Mutational series of a minibinder against a Modestobacter anti-sigma factor antagonist

The target is an anti-sigma factor antagonist from Modestobacter.

Target sequence: MSAPSGTRDLDVRVGMIDGGCTVTVVGEVDTLGAPVLGGCLDELLACPDVRAVELDLSGVTFLDSAGLTVLVRAHRTAEGSGRVLRLRCGTGRAVLRPLQLTGLVDVLTLADAPDGLSRHLNV

Starting binder sequence: SSPPAIMAKYLYHEIAKNIIAVLFVPTEKNVKILEELVDKLEKLIEKYKEEEDIKKIAEDVDDVIDFAKDLIKEVKEELAQ

The two are predicted to dock like this:
Amino acid sequence: MSAPSGTRDLDVRVGMIDGGCTVTVVGEVDTLGAPVLGGCLDELLACPDVRAVELDLSGVTFLDSAGLTVLVRAHRTAEGSGRVLRLRCGTGRAVLRPLQLTGLVDVLTLADAPDGLSRHLNV
Amino acid sequence: SSPPAIMAKYLYHEIAKNIIAVLFVPTEKNVKILEELVDKLEKLIEKYKEEEDIKKIAEDVDDVIDFAKDLIKEVKEELAQ
């Protein structure tokens, strides 16, 4: 039985796109991973040449309150500086479920239109 | 839906709104409001746990409660620093 590797639980990659960048996240955005993602987003959202960030969360396997805190902070930073932060959630439950449960699907800017998300709640 | 299920759905949505409030404005006041809502919903679900209309929403309710408790713990630790 092998122990999970904390240093290999999250991969954050930055790529360039027209007028901004893409941030691709693979792994767990929890207490350990959230600061890594948060630091990356803070730097990009402070860069004058970056007017839009597309955050690709489709490879995220776990997203808790620490992760959502980072997303909300980045959202506020982008709005406060006139930048666009757009989230690609993918189809996995790990990202979609926390956003549905909290109602953040109605607050954050989503790149993939999840119109069916509310239909997965019985409440 | 039964009256307890209607109230549970109402409390669920109040919890969701207050999770967002805590995420944006992490104060002792906002945390306490969320704590009280979680407590109310937990007690309601436990009291009526055998009702079919309650069982239908139990997964959503359990999940939002778990998330709210995690957030409350995290923010309380940050506020204590």

All structures and binding outcomes described here are computational estimates, and none has been measured.

Where V64W is made in the starting design, which is the initial reference, predicted affinity falls steeply. Binder V64, in helix 3, only grazes target L101, and the tryptophan candidate cannot be placed on the target with confidence. The indole ring probably needs more room than this position offers.

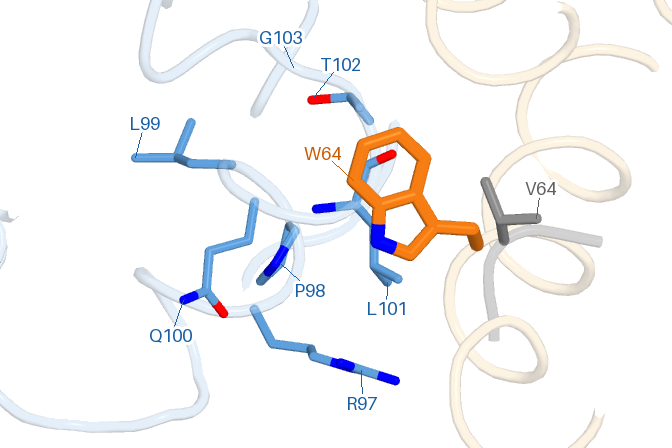
V64W is laid onto the reference pose near target R97, P98, L101 and T102, with the old side chain gray, the new one orange and target residues blue. The close-ups each come from a single predicted structure, whose polar contacts are dashed; the text follows the consensus of the predictions, so the two can differ.

Y12G greatly weakens predicted affinity for the target. In helix 1 of the reference, Y12 hydrogen bonds to the backbone of target L101 and lies against L101 and V123. Glycine yields no reliable complex, plausibly because it removes these contacts and also favors a helix less.

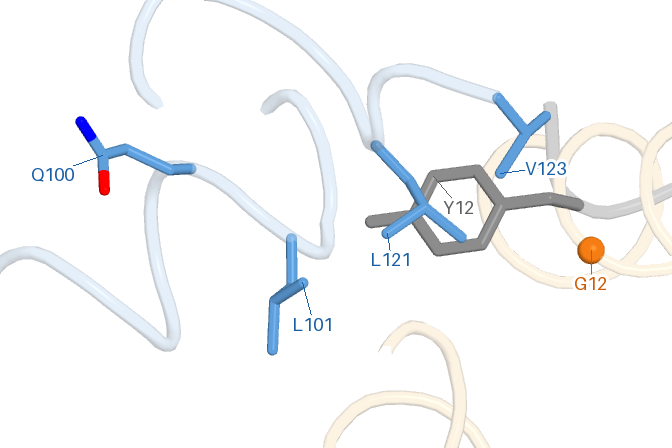
Y12G is shown with target Q100, L101, L121 and V123.

The I20W variant is predicted to bind far less avidly than the reference. Binder I20, in helix 1, rests on target G103 and L104, whereas the candidate has no well-defined binding mode. A target glycine allows close approach to the backbone, and a bulky ring may prevent that fit.

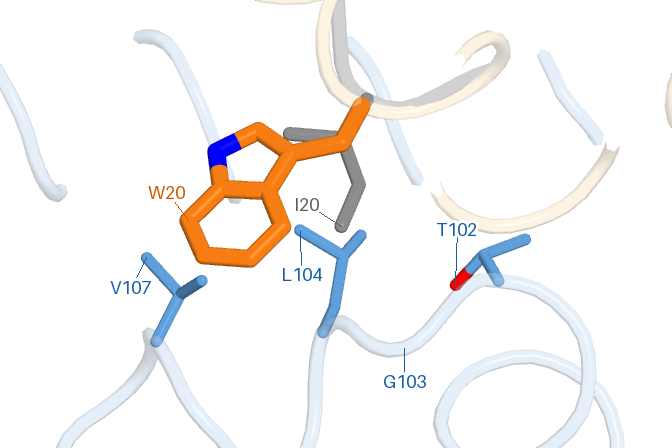
I20W is shown with target T102, G103, L104 and V107.

As a result of H13F, computed affinity decreases sharply. H13, in binder helix 1, contacts V123, the last residue of the target. Phenylalanine might seem a good partner for valine, but the modelled complex is uncertain, and the original contact does not explain the loss.

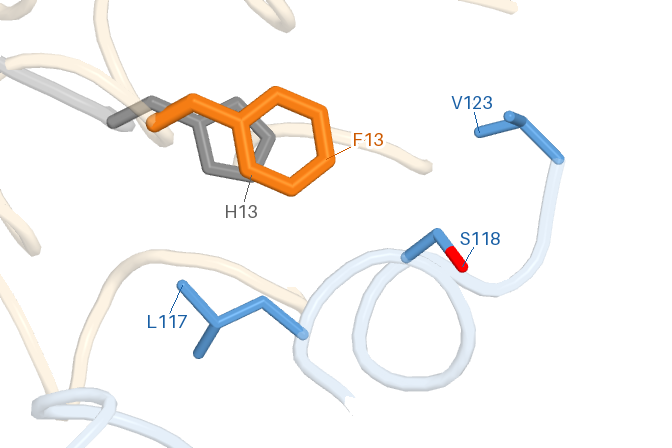
H13F is shown with target L117, S118 and V123.

Where D63R is made, predicted affinity drops far below that of the reference. D63, in binder helix 3, forms salt bridges with target R93 and R97 and touches L101. The candidate has no dependable pose. Reversing the charge probably replaces attraction to these arginines with repulsion.

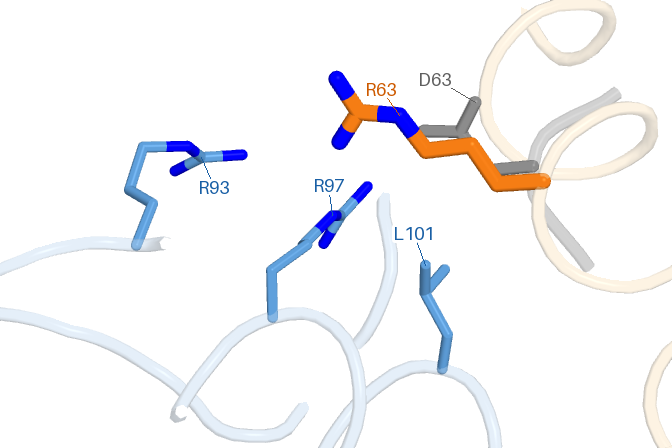
D63R is shown with target R93, R97 and L101.

I20L severely weakens modelled affinity. Leucine matches isoleucine in size and hydrophobicity, yet the fit against target G103 and L104 gives way to an unresolved binding mode. Taken with I20W, this suggests that the site is sensitive to shape and may prefer the branch close to the backbone that isoleucine provides.

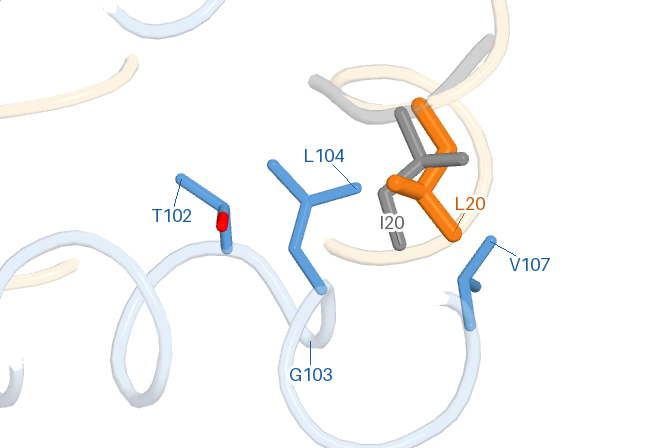
I20L is shown with target T102, G103, L104 and V107.

The Y12M variant is expected to bind much less avidly than the reference. Methionine is hydrophobic and well suited to a helix, but no convincing complex emerges. Helix destabilization is therefore unlikely to be the whole problem at binder position 12, and the fit of tyrosine against target L101 and V123, with its hydrogen bond, appears to matter.

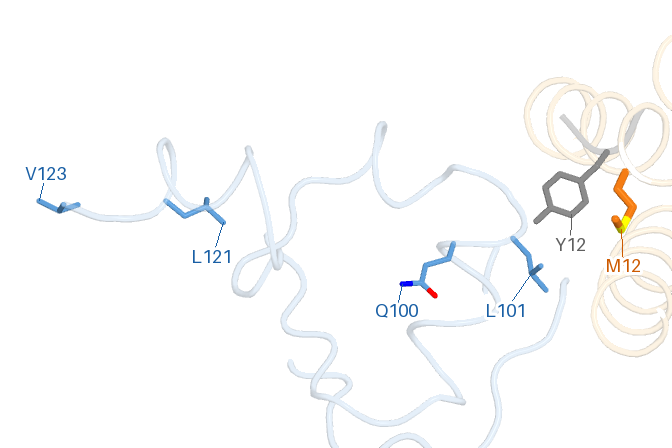
Y12M is shown with target Q100, L101, L121 and V123.

As a result of D60Y, predicted affinity decreases greatly. D60, in binder helix 3, makes a salt bridge with target R97, hydrogen bonds to the backbone of N122 and V123, and sits against L121 and V123. The candidate cannot be positioned reliably, presumably because a large neutral ring cannot link the arginine and the target's tail as a small carboxylate does.

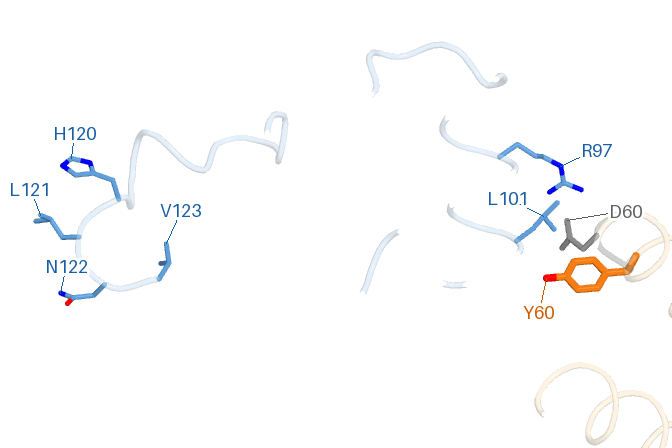
D60Y is shown with target R97, L101, L121, N122 and V123.

Where E74L is made, the binder's predicted affinity climbs, and this candidate becomes the reference. E74, in helix 3, hydrogen bonds to target S65 and the backbone of A66. Leucine gives up those bonds and packs against both residues, while binder D70 gains a hydrogen bond to the S65 backbone. A nonpolar side chain may cover this patch without the cost of stripping water from a charge.

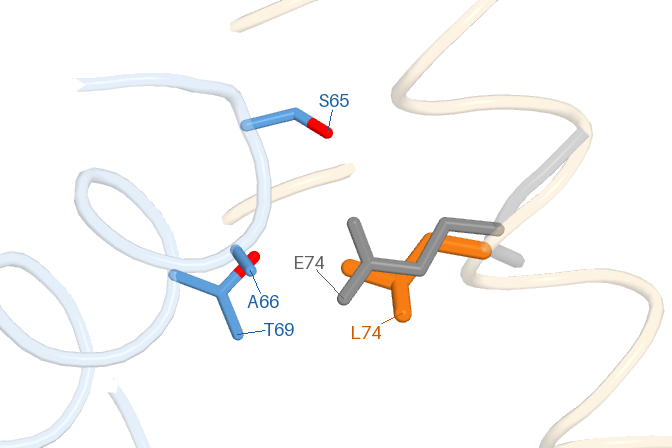
E74L is shown with target S65, A66 and T69.

E59M, added to the E74L reference, strongly weakens predicted affinity. E59, in binder helix 3, pairs with target R93, whereas methionine finds no lasting partner. Binder Y12 also loses its hold on target L101, and binder K56 its backbone hydrogen bond to target N122. New packing of binder I20 on target T102 and binder V64 on target L101 does not compensate, which suggests that removing the charge shifts the interface unfavorably.

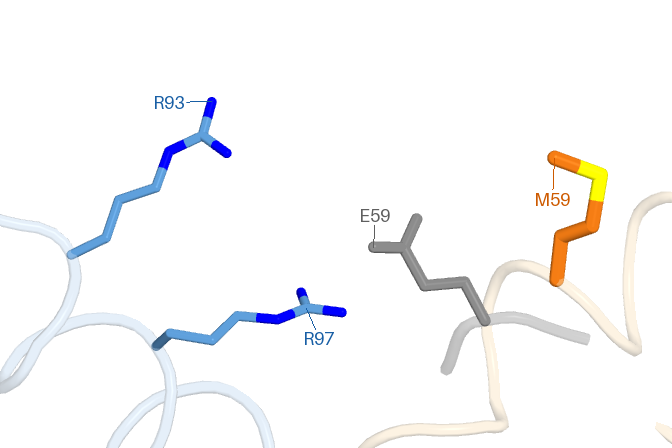
E59M is shown with target R93 and R97.

The D63M variant is predicted to bind far less avidly than the reference. Methionine keeps the packing against target R97 and L101 but cannot form the salt bridges to R93 and R97. Binder E59 also loses its bridge to target R93, binder D60 its packing on target V123, and binder D70 its bond to target S65. Together with D63R, this points to a need for negative charge at position 63.

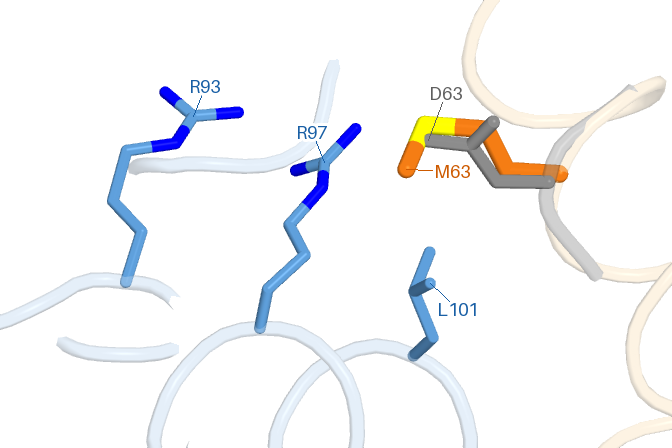
D63M is shown with target R93, R97 and L101.

As a result of Y12A, computed affinity decreases steeply. Alanine gives up the tyrosine's contacts with target L101 and V123 and only brushes L121. Binder H13 and I20 gain packing on target L121 and T102, respectively, but binder K56, I57 and D60 all lose contacts with target N122. The tyrosine thus seems to help hold the target's tail in place for other binder residues.

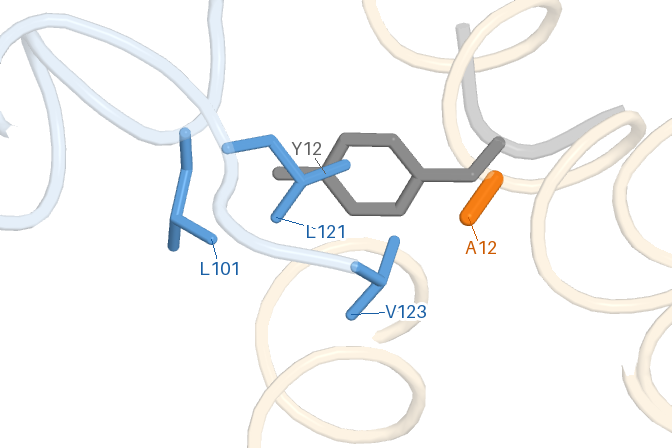
Y12A is shown with target L101, L121 and V123.

Where D60M is made, predicted affinity falls sharply. Methionine can reproduce neither the salt bridge to target R97 nor the aspartate's hydrogen bonds to the tail backbone, and the binding mode is left uncertain. Because this side chain is slimmer and more flexible than tyrosine, ring bulk alone is unlikely to explain the sensitivity of position 60.

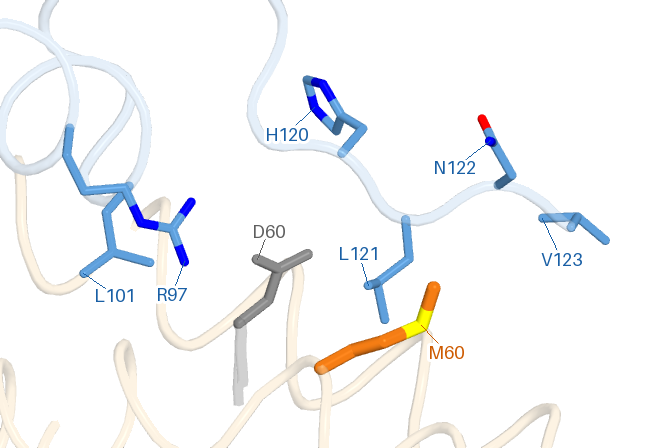
D60M is shown with target R97, L101, L121, N122 and V123.

D60H greatly weakens modelled affinity for the target. Histidine can form hydrogen bonds, yet it also produces no trustworthy complex. All the replacements tried for binder D60 are larger and lack its negative charge, so size, charge or both may determine the fit between target R97 and the tail.

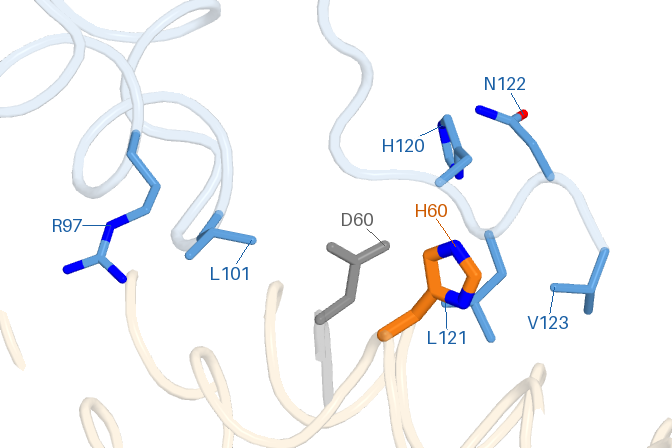
D60H is shown with target R97, L101, L121, N122 and V123.

The I20S variant is expected to bind much less avidly than the reference. Serine trades the packing on target G103 and L104 for a hydrogen bond to the T102 backbone. Binder Y12 meanwhile loses its bond to target L101, and binder Y12 and H13 both lose contact with target V123. With larger, smaller and isomeric replacements all disfavored, position 20 appears to need a closely matched hydrophobic shape.

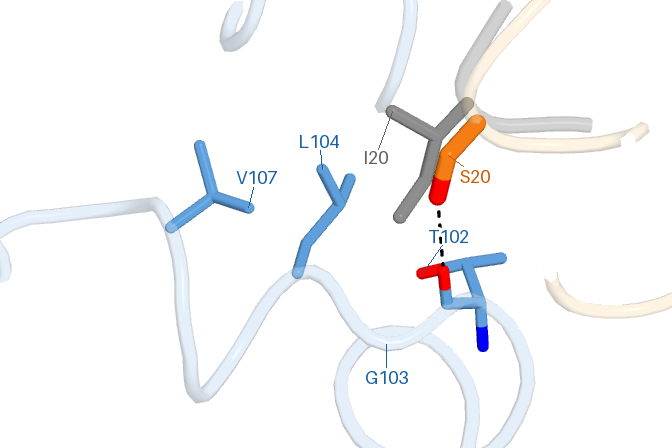
I20S is shown with target T102, G103, L104 and V107.

As a result of F67I, predicted affinity increases, and E74L+F67I becomes the reference. F67, in binder helix 3, lies across target D64, S65, L68, P98 and T102. Isoleucine keeps the packing on P98 and T102, adds L101, and hydrogen bonds to S65 through its own backbone. The smaller side chain may let the helix settle closer to the target.

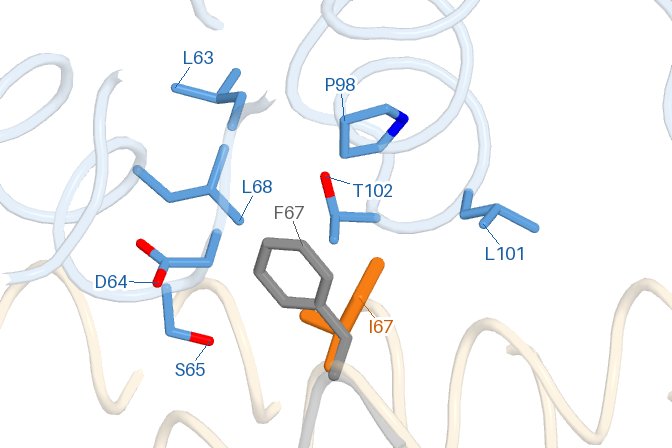
F67I is shown with target D64, S65, L68, P98, L101 and T102.

Where V61I is made, predicted affinity is essentially preserved, and the mutation is not carried forward. At this position in binder helix 3, valine and isoleucine both make only glancing contact with target V123. The extra carbon apparently adds little at the margin of the interface.

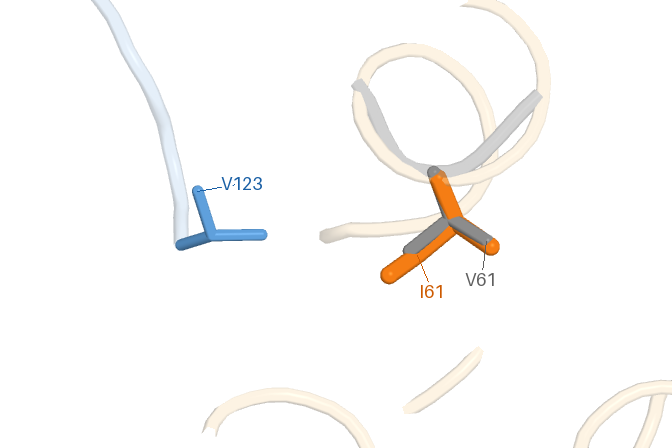
V61I is shown with target V123.

L74M leaves predicted affinity about as it is, so the reference keeps leucine. In the current reference, binder L74 rests on target A66, and methionine reaches both S65 and A66. Their similar performance suggests that nonpolar character matters more here than exact shape.

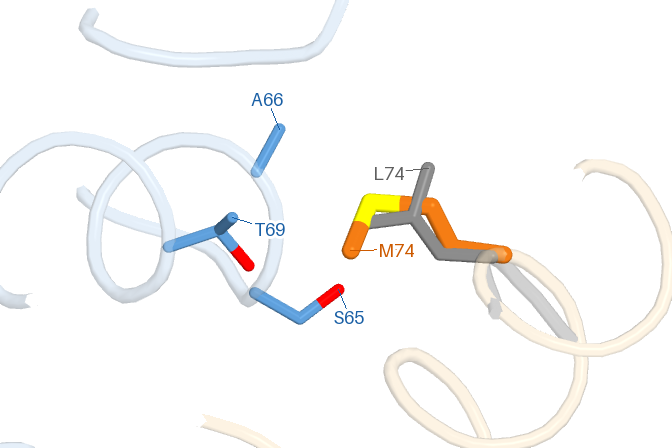
L74M is shown with target S65, A66 and T69.

The best design of the series is E74L+F67I, which has a confidently modelled interface and is predicted to bind far better than the starting design.

Final binder sequence: SSPPAIMAKYLYHEIAKNIIAVLFVPTEKNVKILEELVDKLEKLIEKYKEEEDIKKIAEDVDDVIDIAKDLIKLVKEELAQ

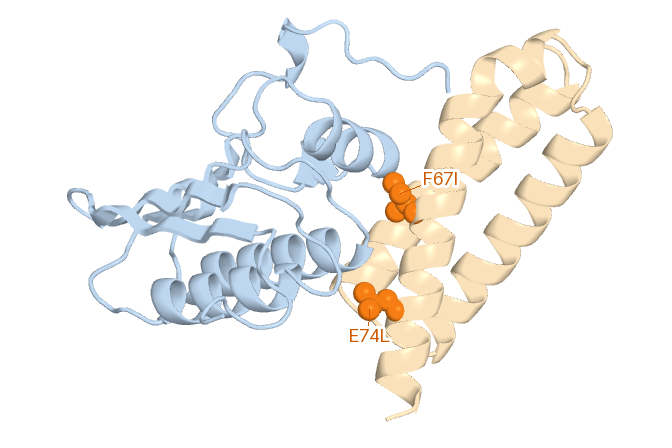
The whole final complex is shown with the target pale blue, the binder pale orange and the side chains changed by E74L+F67I as orange spheres.

The predictions favor a binder that engages this target through helices 1 and 3. In helix 1, they favor tyrosine at position 12, against target L101 and V123, histidine over phenylalanine at 13, and isoleucine at 20, against target G103 and L104. Binder L23 and F24 also cover the target helix around V72, although no candidate tests them. In helix 3, the preference is for aspartate at 60 and 63, both facing target R97, with D60 also bonding to the backbone of the target's tail. Glutamate is preferred to methionine at 59, although its salt bridge to target R93 is absent from the final model.

Further along helix 3, the predictions favor isoleucine over phenylalanine at 67, against target P98, L101 and T102, and a nonpolar leucine or methionine at 74, beside target A66. Binder position 61 accepts valine or isoleucine. The changes to avoid, on this computed evidence, are tryptophan at 20 or 64, loss of the tyrosine at 12, even a subtle change of shape at 20, and removal or reversal of the negative charges that face the target's arginines.